Target: dephospho-CoA kinase from Mycoplasmatota.

Target sequence: MIAIVGKIASGKTTFLNYCKNLGYSTLNCDHFVTDLYNHNEEFIAKINEKYGDLLVTNNYVDKKKIKNWILQDISNLEKIEKEVIFYIKKHLLSNKYDFVEIPILFSKNVDFSNFFAYIFNMQIEEKTRQIFLKNKGVDNFVLNILDNQNNYNWELEKTFNGVEIVNISLDKRNNLTKIKKLLAEYI

Starting minibinder: SSPVDREFISFFYLASIVFARTAAAPRPLSPEERKELGDRVIDEEGAHLPEEIRAKFKRQNRKLIDMGWDNFAPGFVVRYLRKEPGQSFDDDN

Predicted starting complex, target first:
Amino acid sequence: MIAIVGKIASGKTTFLNYCKNLGYSTLNCDHFVTDLYNHNEEFIAKINEKYGDLLVTNNYVDKKKIKNWILQDISNLEKIEKEVIFYIKKHLLSNKYDFVEIPILFSKNVDFSNFFAYIFNMQIEEKTRQIFLKNKGVDNFVLNILDNQNNYNWELEKTFNGVEIVNISLDKRNNLTKIKKLLAEYI
Amino acid sequence: SSPVDREFISFFYLASIVFARTAAAPRPLSPEERKELGDRVIDEEGAHLPEEIRAKFKRQNRKLIDMGWDNFAPGFVVRYLRKEPGQSFDDDN
Repeated sequence: MIAIVGKIASGKTTFLNYCKNLGYSTLNCDHFVTDLYNHNEEFIAKINEKYGDLLVTNNYVDKKKIKNWILQDISNLEKIEKEVIFYIKKHLLSNKYDFVEIPILFSKNVDFSNFFAYIFNMQIEEKTRQIFLKNKGVDNFVLNILDNQNNYNWELEKTFNGVEIVNISLDKRNNLTKIKKLLAEYI
Repeated sequence: SSPVDREFISFFYLASIVFARTAAAPRPLSPEERKELGDRVIDEEGAHLPEEIRAKFKRQNRKLIDMGWDNFAPGFVVRYLRKEPGQSFDDDN
């Protein structure tokens, strides 16, 4: 499996969609987490068993209830983060993908790096990334908050925990033909 | 956005500043030094917030430090909870 990493608006999902169009199997981890909260019966049942109406509304884990719960006690963030991490790990162990968009490859609570043969970093000039963020309607204040989620510098080292880092500049991934050429080097 | 949503964003924004200034210190800070720095950052950068809200944020930040958080890394949960309705991911760069 190949991990796709990079800052918000670096082009991770665009790259993943090109891989999908080439016939590769793909996972978007942000979409998977959204589906856990809204549709995953096992996850929702586990949260309901443990917390009931504190966190669950009807048949979904309620985003507003979780925000309030975390605001009352910040230790609750780590409790729910560990549950989400468990289900991501379970899914990656039970399913094989060619490419995984995983914005949080590692944190205080997890390191997913050993699932992957390569880490593809969506390398982008900061000026260009700021333009893409403005086109999405995200202001500089919200942008600064979102950037703090993904502050690791993938360009400092050649490897992360023995996994090779491949820095892919925008000009090498801005169309399907270039992506086909790129992927031929890694087969 | 709701009052809960605004408070949630405000806390994690201020916490990110605290951790950034902790990392920029000329030497590693002790846990108590980090707590004192955090209290000052919350008062300075959160001056527009009511005192009762700043006091709450100080307690929560101090608890993060006691839990052994060395850097702000909100993970998948905070990333999901910060997503506004109708906001897309990075799919149209």

All structures and effects on binding described here were computed predictions, not measurements.

In round 1, the Arg79Lys+Phe89Asp variant was compared with its parent, the starting design, and its predicted binding was judged equivalent. In binder helix 4, Lys79 stayed against target Pro103 and reached Ile104, but lacked the arginine's salt bridge to target Asp30. The loop swap replaced a ring resting on that aspartate with a nearby like charge. Neither apparent penalty showed in the outcome, and the parent was kept.

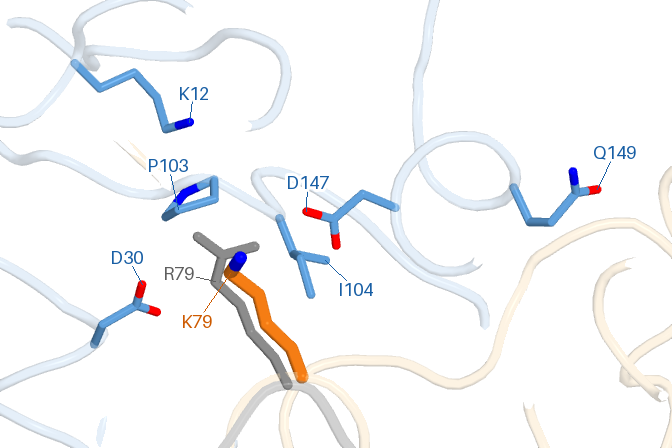
Arg79Lys, with the old side chain in gray, the new one in orange and target residues, including Asp30, Pro103 and Ile104, in blue. Each close-up shows one of several predicted models, with close polar atoms joined by dashes; only those that persist from model to model count as bonds in the text.

Round 2 assessed Asp5Ser+Leu81Glu; the binder was predicted to underperform the parent by a wide margin. Asp5 in helix 1 had formed a salt bridge with target Lys67, while Leu81 in helix 4 had nestled against target Lys63, Ile66 and Lys67. Neither replacement held a steady contact, and the pose shifted. Removing both a charge pair and a nonpolar anchor from one patch probably explained the drop, though their shares could not be separated. Both swaps were discarded.

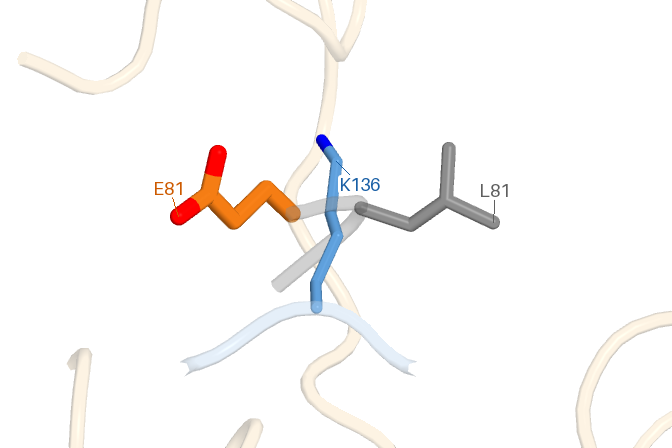
Leu81Glu, with the old binder overlaid on the new pose and target Lys136 drawn.

With Gln60Val+Arg82Lys in place in round 3, modelled binding was weaker than for the parent, which was retained. Gln60 in helix 3 had hydrogen-bonded to the backbone of target Leu71 and Ile74. Valine still touched the latter, but its side chain could not form such bonds. In helix 4, Lys82 preserved the contact with target Leu146, making the lost amide the likelier cause.

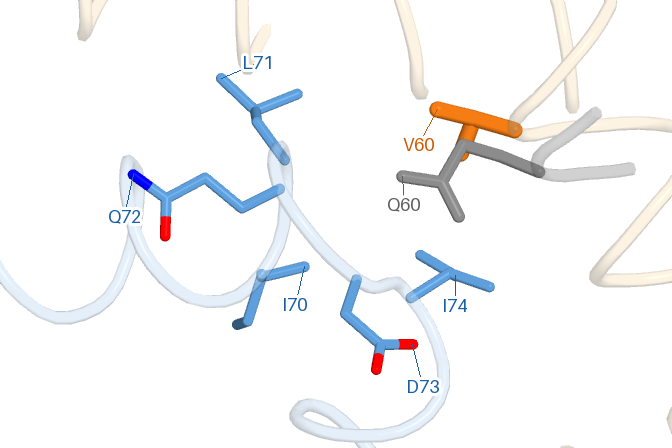
Gln60Val beside target Leu71, Asp73 and Ile74.

In round 4, Tyr13Lys+Asn93Asp left predicted binding basically unmoved. In helix 1, Lys13 kept the tyrosine's contact with target Phe141 but not with Ile145. At the binder's C-terminus, Asp93 only grazed target Thr14, whereas asparagine had lain against target Gly11. The lost contacts seemed dispensable, and the parent stayed.

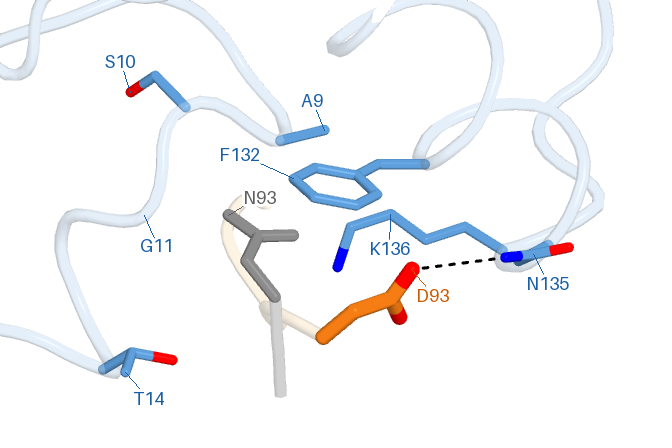
Asn93Asp with target Gly11, Thr14 and Lys136.

Round 5 put Leu81Trp+Asp90Ser on the binder: computed binding was flat against the parent. Trp81 retained the packing and backbone hydrogen bond with target Lys67, exchanging target Lys63 and Ile66 for Val142. In the tail, Ser90 traded contact with target Thr13 for a backbone hydrogen bond to target Lys136. A bulkier hydrophobic residue could apparently stand in for leucine, but neither swap was carried forward.

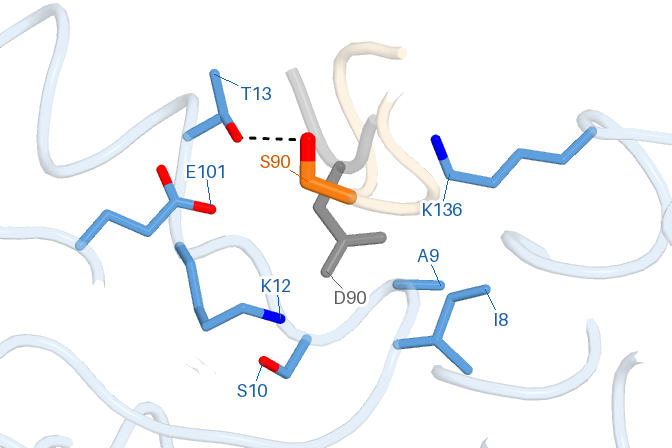
Asp90Ser with target Lys12, Thr13 and Lys136.

In round 6, the Ala23Arg+Asn93Leu variant was set against the parent, and its predicted binding was judged better. Arg23 in helix 1 reached target Asn151, where alanine had made no stable contact. Leu93 left target Gly11 and only brushed Ala9 and Lys136, while the backbone of binder Gly75 gained a hydrogen bond to target Gln149. These modest changes did not establish which swap helped. The variant became the parent.

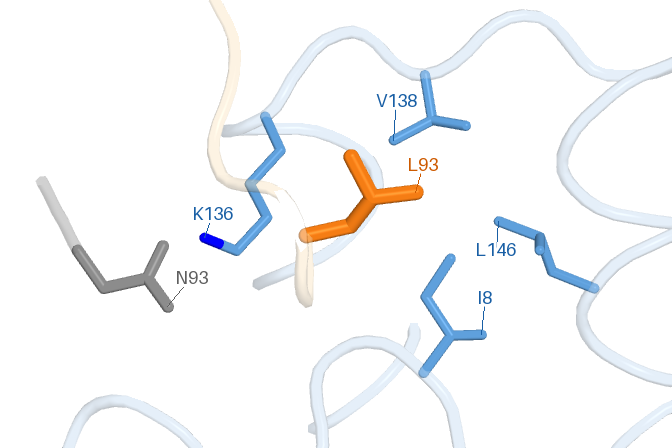
Asn93Leu, with the old binder overlaid on the new pose and target Ile8, Lys136 and Val138 drawn.

Round 7 assessed Val77Ile+Arg79Ile; the binder was predicted to perform like the parent, which was kept. In helix 4, Ile77 remained against target Leu77, Glu81 and Val84 but lost its backbone hydrogen bond. Ile79 gave up the salt bridge to target Asp30 while keeping contact with Ile104 and Leu146, suggesting that nonpolar contact sufficed there. Binder Arg23 also came away from target Asn151 at no evident cost.

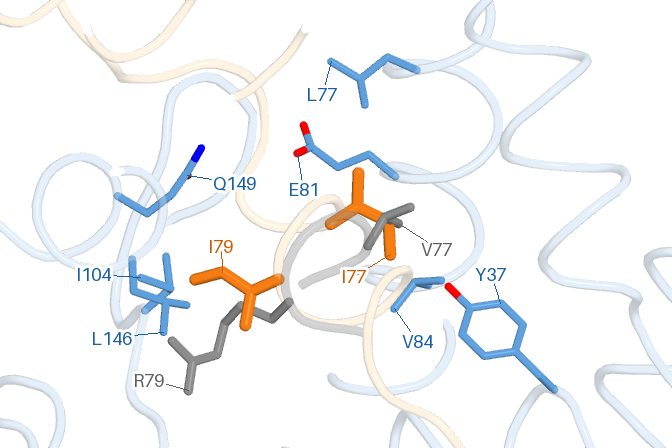
Val77Ile+Arg79Ile among target Leu77, Glu81, Val84, Ile104 and Leu146.

With Pro74Phe+Leu93Asn in place in round 8, expected binding was about the same as for the parent. In the loop before helix 4, Phe74 lay against target Gln149, whereas proline had met target Leu77. The restored Asn93 found no lasting partner. This hinted that Leu93 was not essential to the earlier gain, although the accompanying swap clouded the comparison. The parent was unchanged.

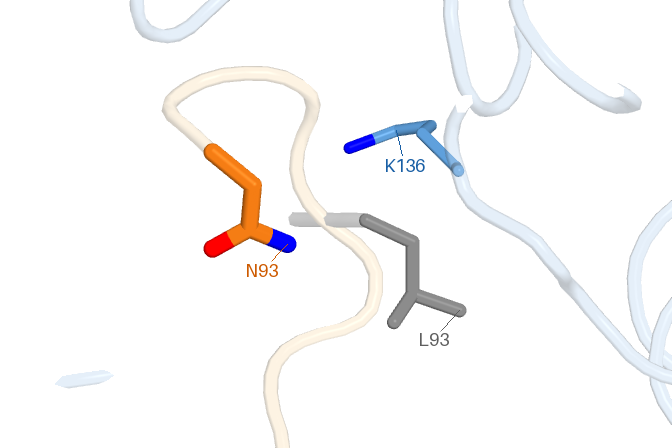
Leu93Asn, with the old binder overlaid on the new pose and target Lys136 drawn.

In round 9, Asp5Pro+Pro74Gln pushed predicted binding sharply downward, and the pair was dropped. Pro5 lost the salt bridge to target Lys67, and Gln74 left target Leu77 to skim Ile145 and Gln149. Binder Phe76 also lost its contacts with target Val33 and Ile102 and its backbone hydrogen bond to target Glu81. A second large fall on replacing Asp5 pointed to its salt bridge, though neither round isolated it.

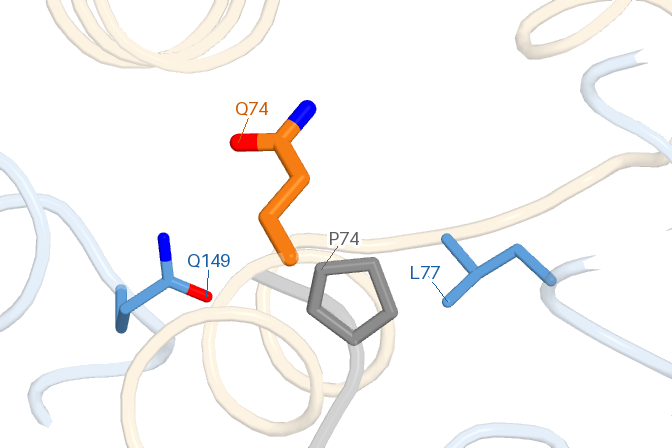
Pro74Gln with target Leu77 and Gln149.

Round 10 put Pro74Phe+Leu93Asp on the binder: modelled binding was level with the parent. This time Phe74 made only glancing contact with target Leu77, Glu81 and Gln149. Asp93, like the leucine, sat loosely near target Ala9 and Lys136, and also skirted target Ser10, Gly11 and Thr14. Both binder positions again seemed to tolerate change, and the parent stayed.

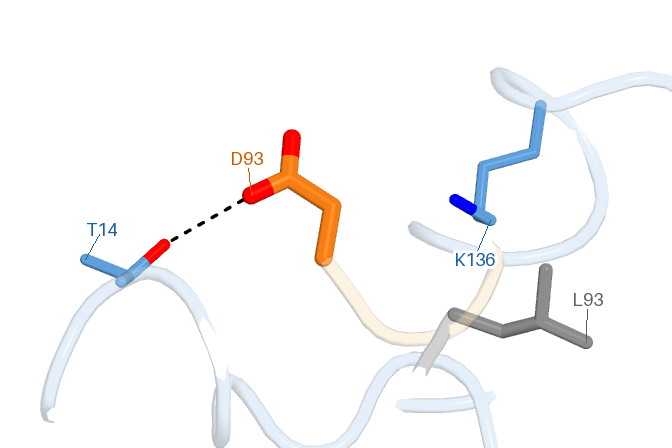
Leu93Asp, with the old binder overlaid on the new pose and target Thr14 and Lys136 drawn.

In round 11, the Gln60Asn+Tyr80Glu variant was weighed against the parent, and its computed binding was judged better. The shorter amide of Asn60 still hydrogen-bonded to the backbone of target Leu71 and Ile74. In helix 4, Glu80 kept the tyrosine's contacts with target Thr34, Tyr37 and Lys63, adding a hydrogen bond to the threonine and a salt bridge to the lysine. It also came close to target Asp30, a repulsion perhaps eased by a new salt bridge between that aspartate and binder Lys83. The added polar contacts plausibly helped, but neither swap was tested alone. Both were carried into the new parent.

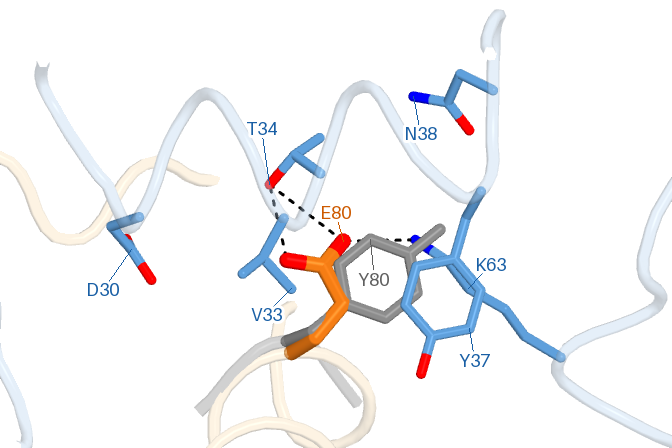
Tyr80Glu among target Asp30, Thr34, Tyr37 and Lys63.

Round 12 assessed Phe8Ser+Phe11Val; the binder was predicted to fall far short of the parent. The two helix 1 rings had covered target Lys67, Ile70, Leu71 and Ile74. Ser8 reached only the lysine and Val11 only the leucine, and neighboring binder Phe12 lost target Ile74 and Leu77. The smaller side chains probably left this largely hydrophobic surface poorly covered. The pair was discarded.

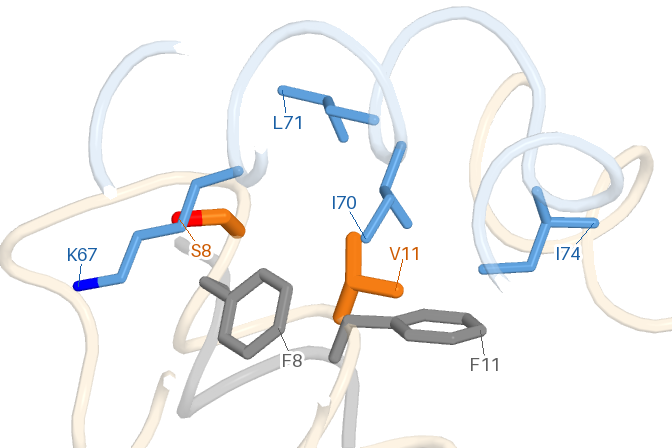
Phe8Ser+Phe11Val facing target Lys67, Ile70, Leu71 and Ile74.

With Asn71Asp+Leu81Val in place in round 13, predicted binding was weaker than for the parent, which was retained. Binder loop position 71 was at the fringe of the interface before and after. The pose shifted, and Val81 lay against target Asp30, His31 and Thr34 instead of Lys63, Ile66 and Lys67. Valine may have been too short to hold the site by target Lys67, as leucine and tryptophan had.

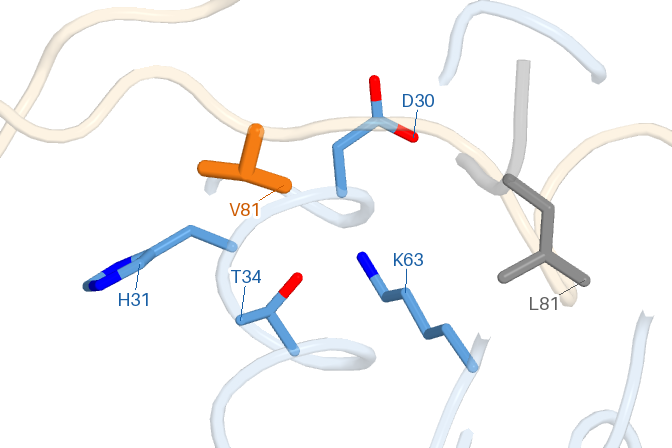
Leu81Val, with the old binder overlaid on the new pose and target Asp30, His31, Thr34 and Lys63 drawn.

In round 14, Ser16Trp+Leu93Val moved expected binding essentially nowhere. In helix 1, Trp16 touched target Asn144, where serine had touched target Ile145. Val93 preserved the leucine's contact with target Phe132 and its backbone hydrogen bond to target Thr14. Side-chain size seemed to matter little at either site, and the parent stayed.

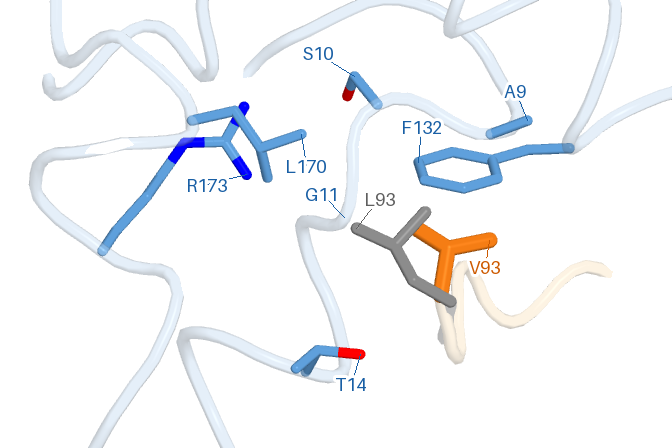
Leu93Val with target Ala9, Thr14 and Phe132.

Round 15 put Phe19Leu+Glu80Ala on the binder: computed binding was down against the parent. In helix 1, Leu19 lost the ring's contact with target Gln149 and scarcely reached Asn148. Ala80 sat against target Val33 and Tyr37, without the glutamate's salt bridge to target Lys63 or hydrogen bond to target Thr34. Binder Phe76 and Val77 also lost their backbone hydrogen bonds to target Glu81. This fitted a useful polar role for Glu80, though losing Phe19 could have contributed. Neither swap was kept.

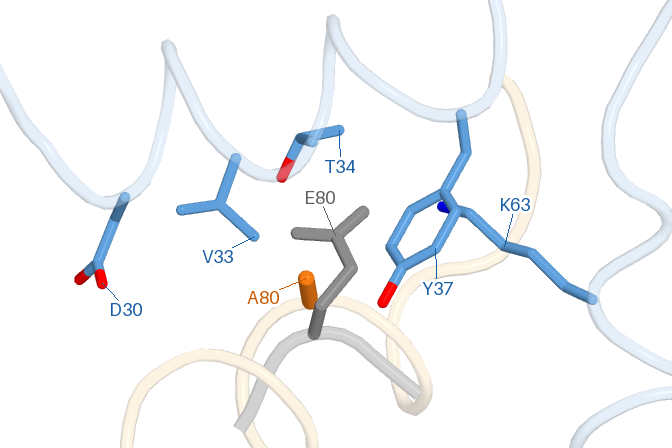
Glu80Ala among target Val33, Thr34, Tyr37 and Lys63.

The best design overall came from round 11 and carried Ala23Arg+Gln60Asn+Tyr80Glu+Asn93Leu. Its predicted binding was far better than that of the start, and its interface was modelled with confidence.

Final sequence: SSPVDREFISFFYLASIVFARTRAAPRPLSPEERKELGDRVIDEEGAHLPEEIRAKFKRNNRKLIDMGWDNFAPGFVVRELRKEPGQSFDDDL

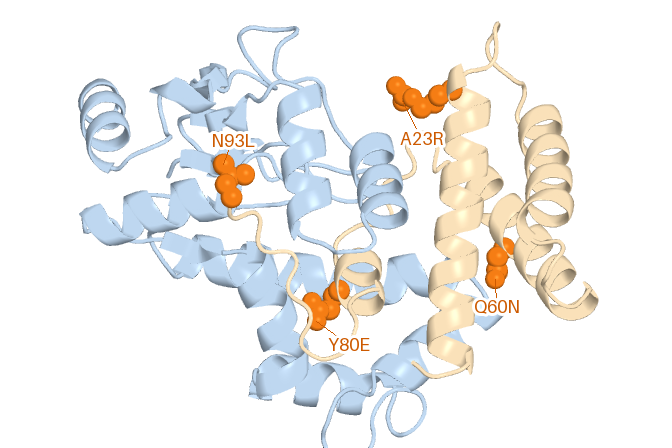
The whole final complex, with the target in pale blue, the binder in pale orange and side chains that differ from the start as orange spheres.

Because every swap came in a pair, preferences at single positions remained inferences. On binder helix 1, the predictions favored an acid at position 5 to pair with target Lys67, and large hydrophobic rings at 8 and 11 over target Ile70, Leu71 and Ile74. On helix 3, they favored an amide at 60 to bond with the target backbone. On helix 4, they favored glutamate at 80, facing target Thr34 and Lys63, and a hydrophobic residue of at least leucine's size at 81. Binder Phe76, never swapped, and Val77 sat among nonpolar target residues in the final model, with their backbones bonded to target Glu81.

Binder positions 13, 16, 79, 89, 90 and 93 tolerated the replacements tried, and Arg23 had no steady final contact to explain a benefit. The changes to avoid, by these predictions, were removing the acid at 5, shrinking the helix 1 rings, stripping the polar groups from 60 or 80, and placing a small or acidic side chain at 81.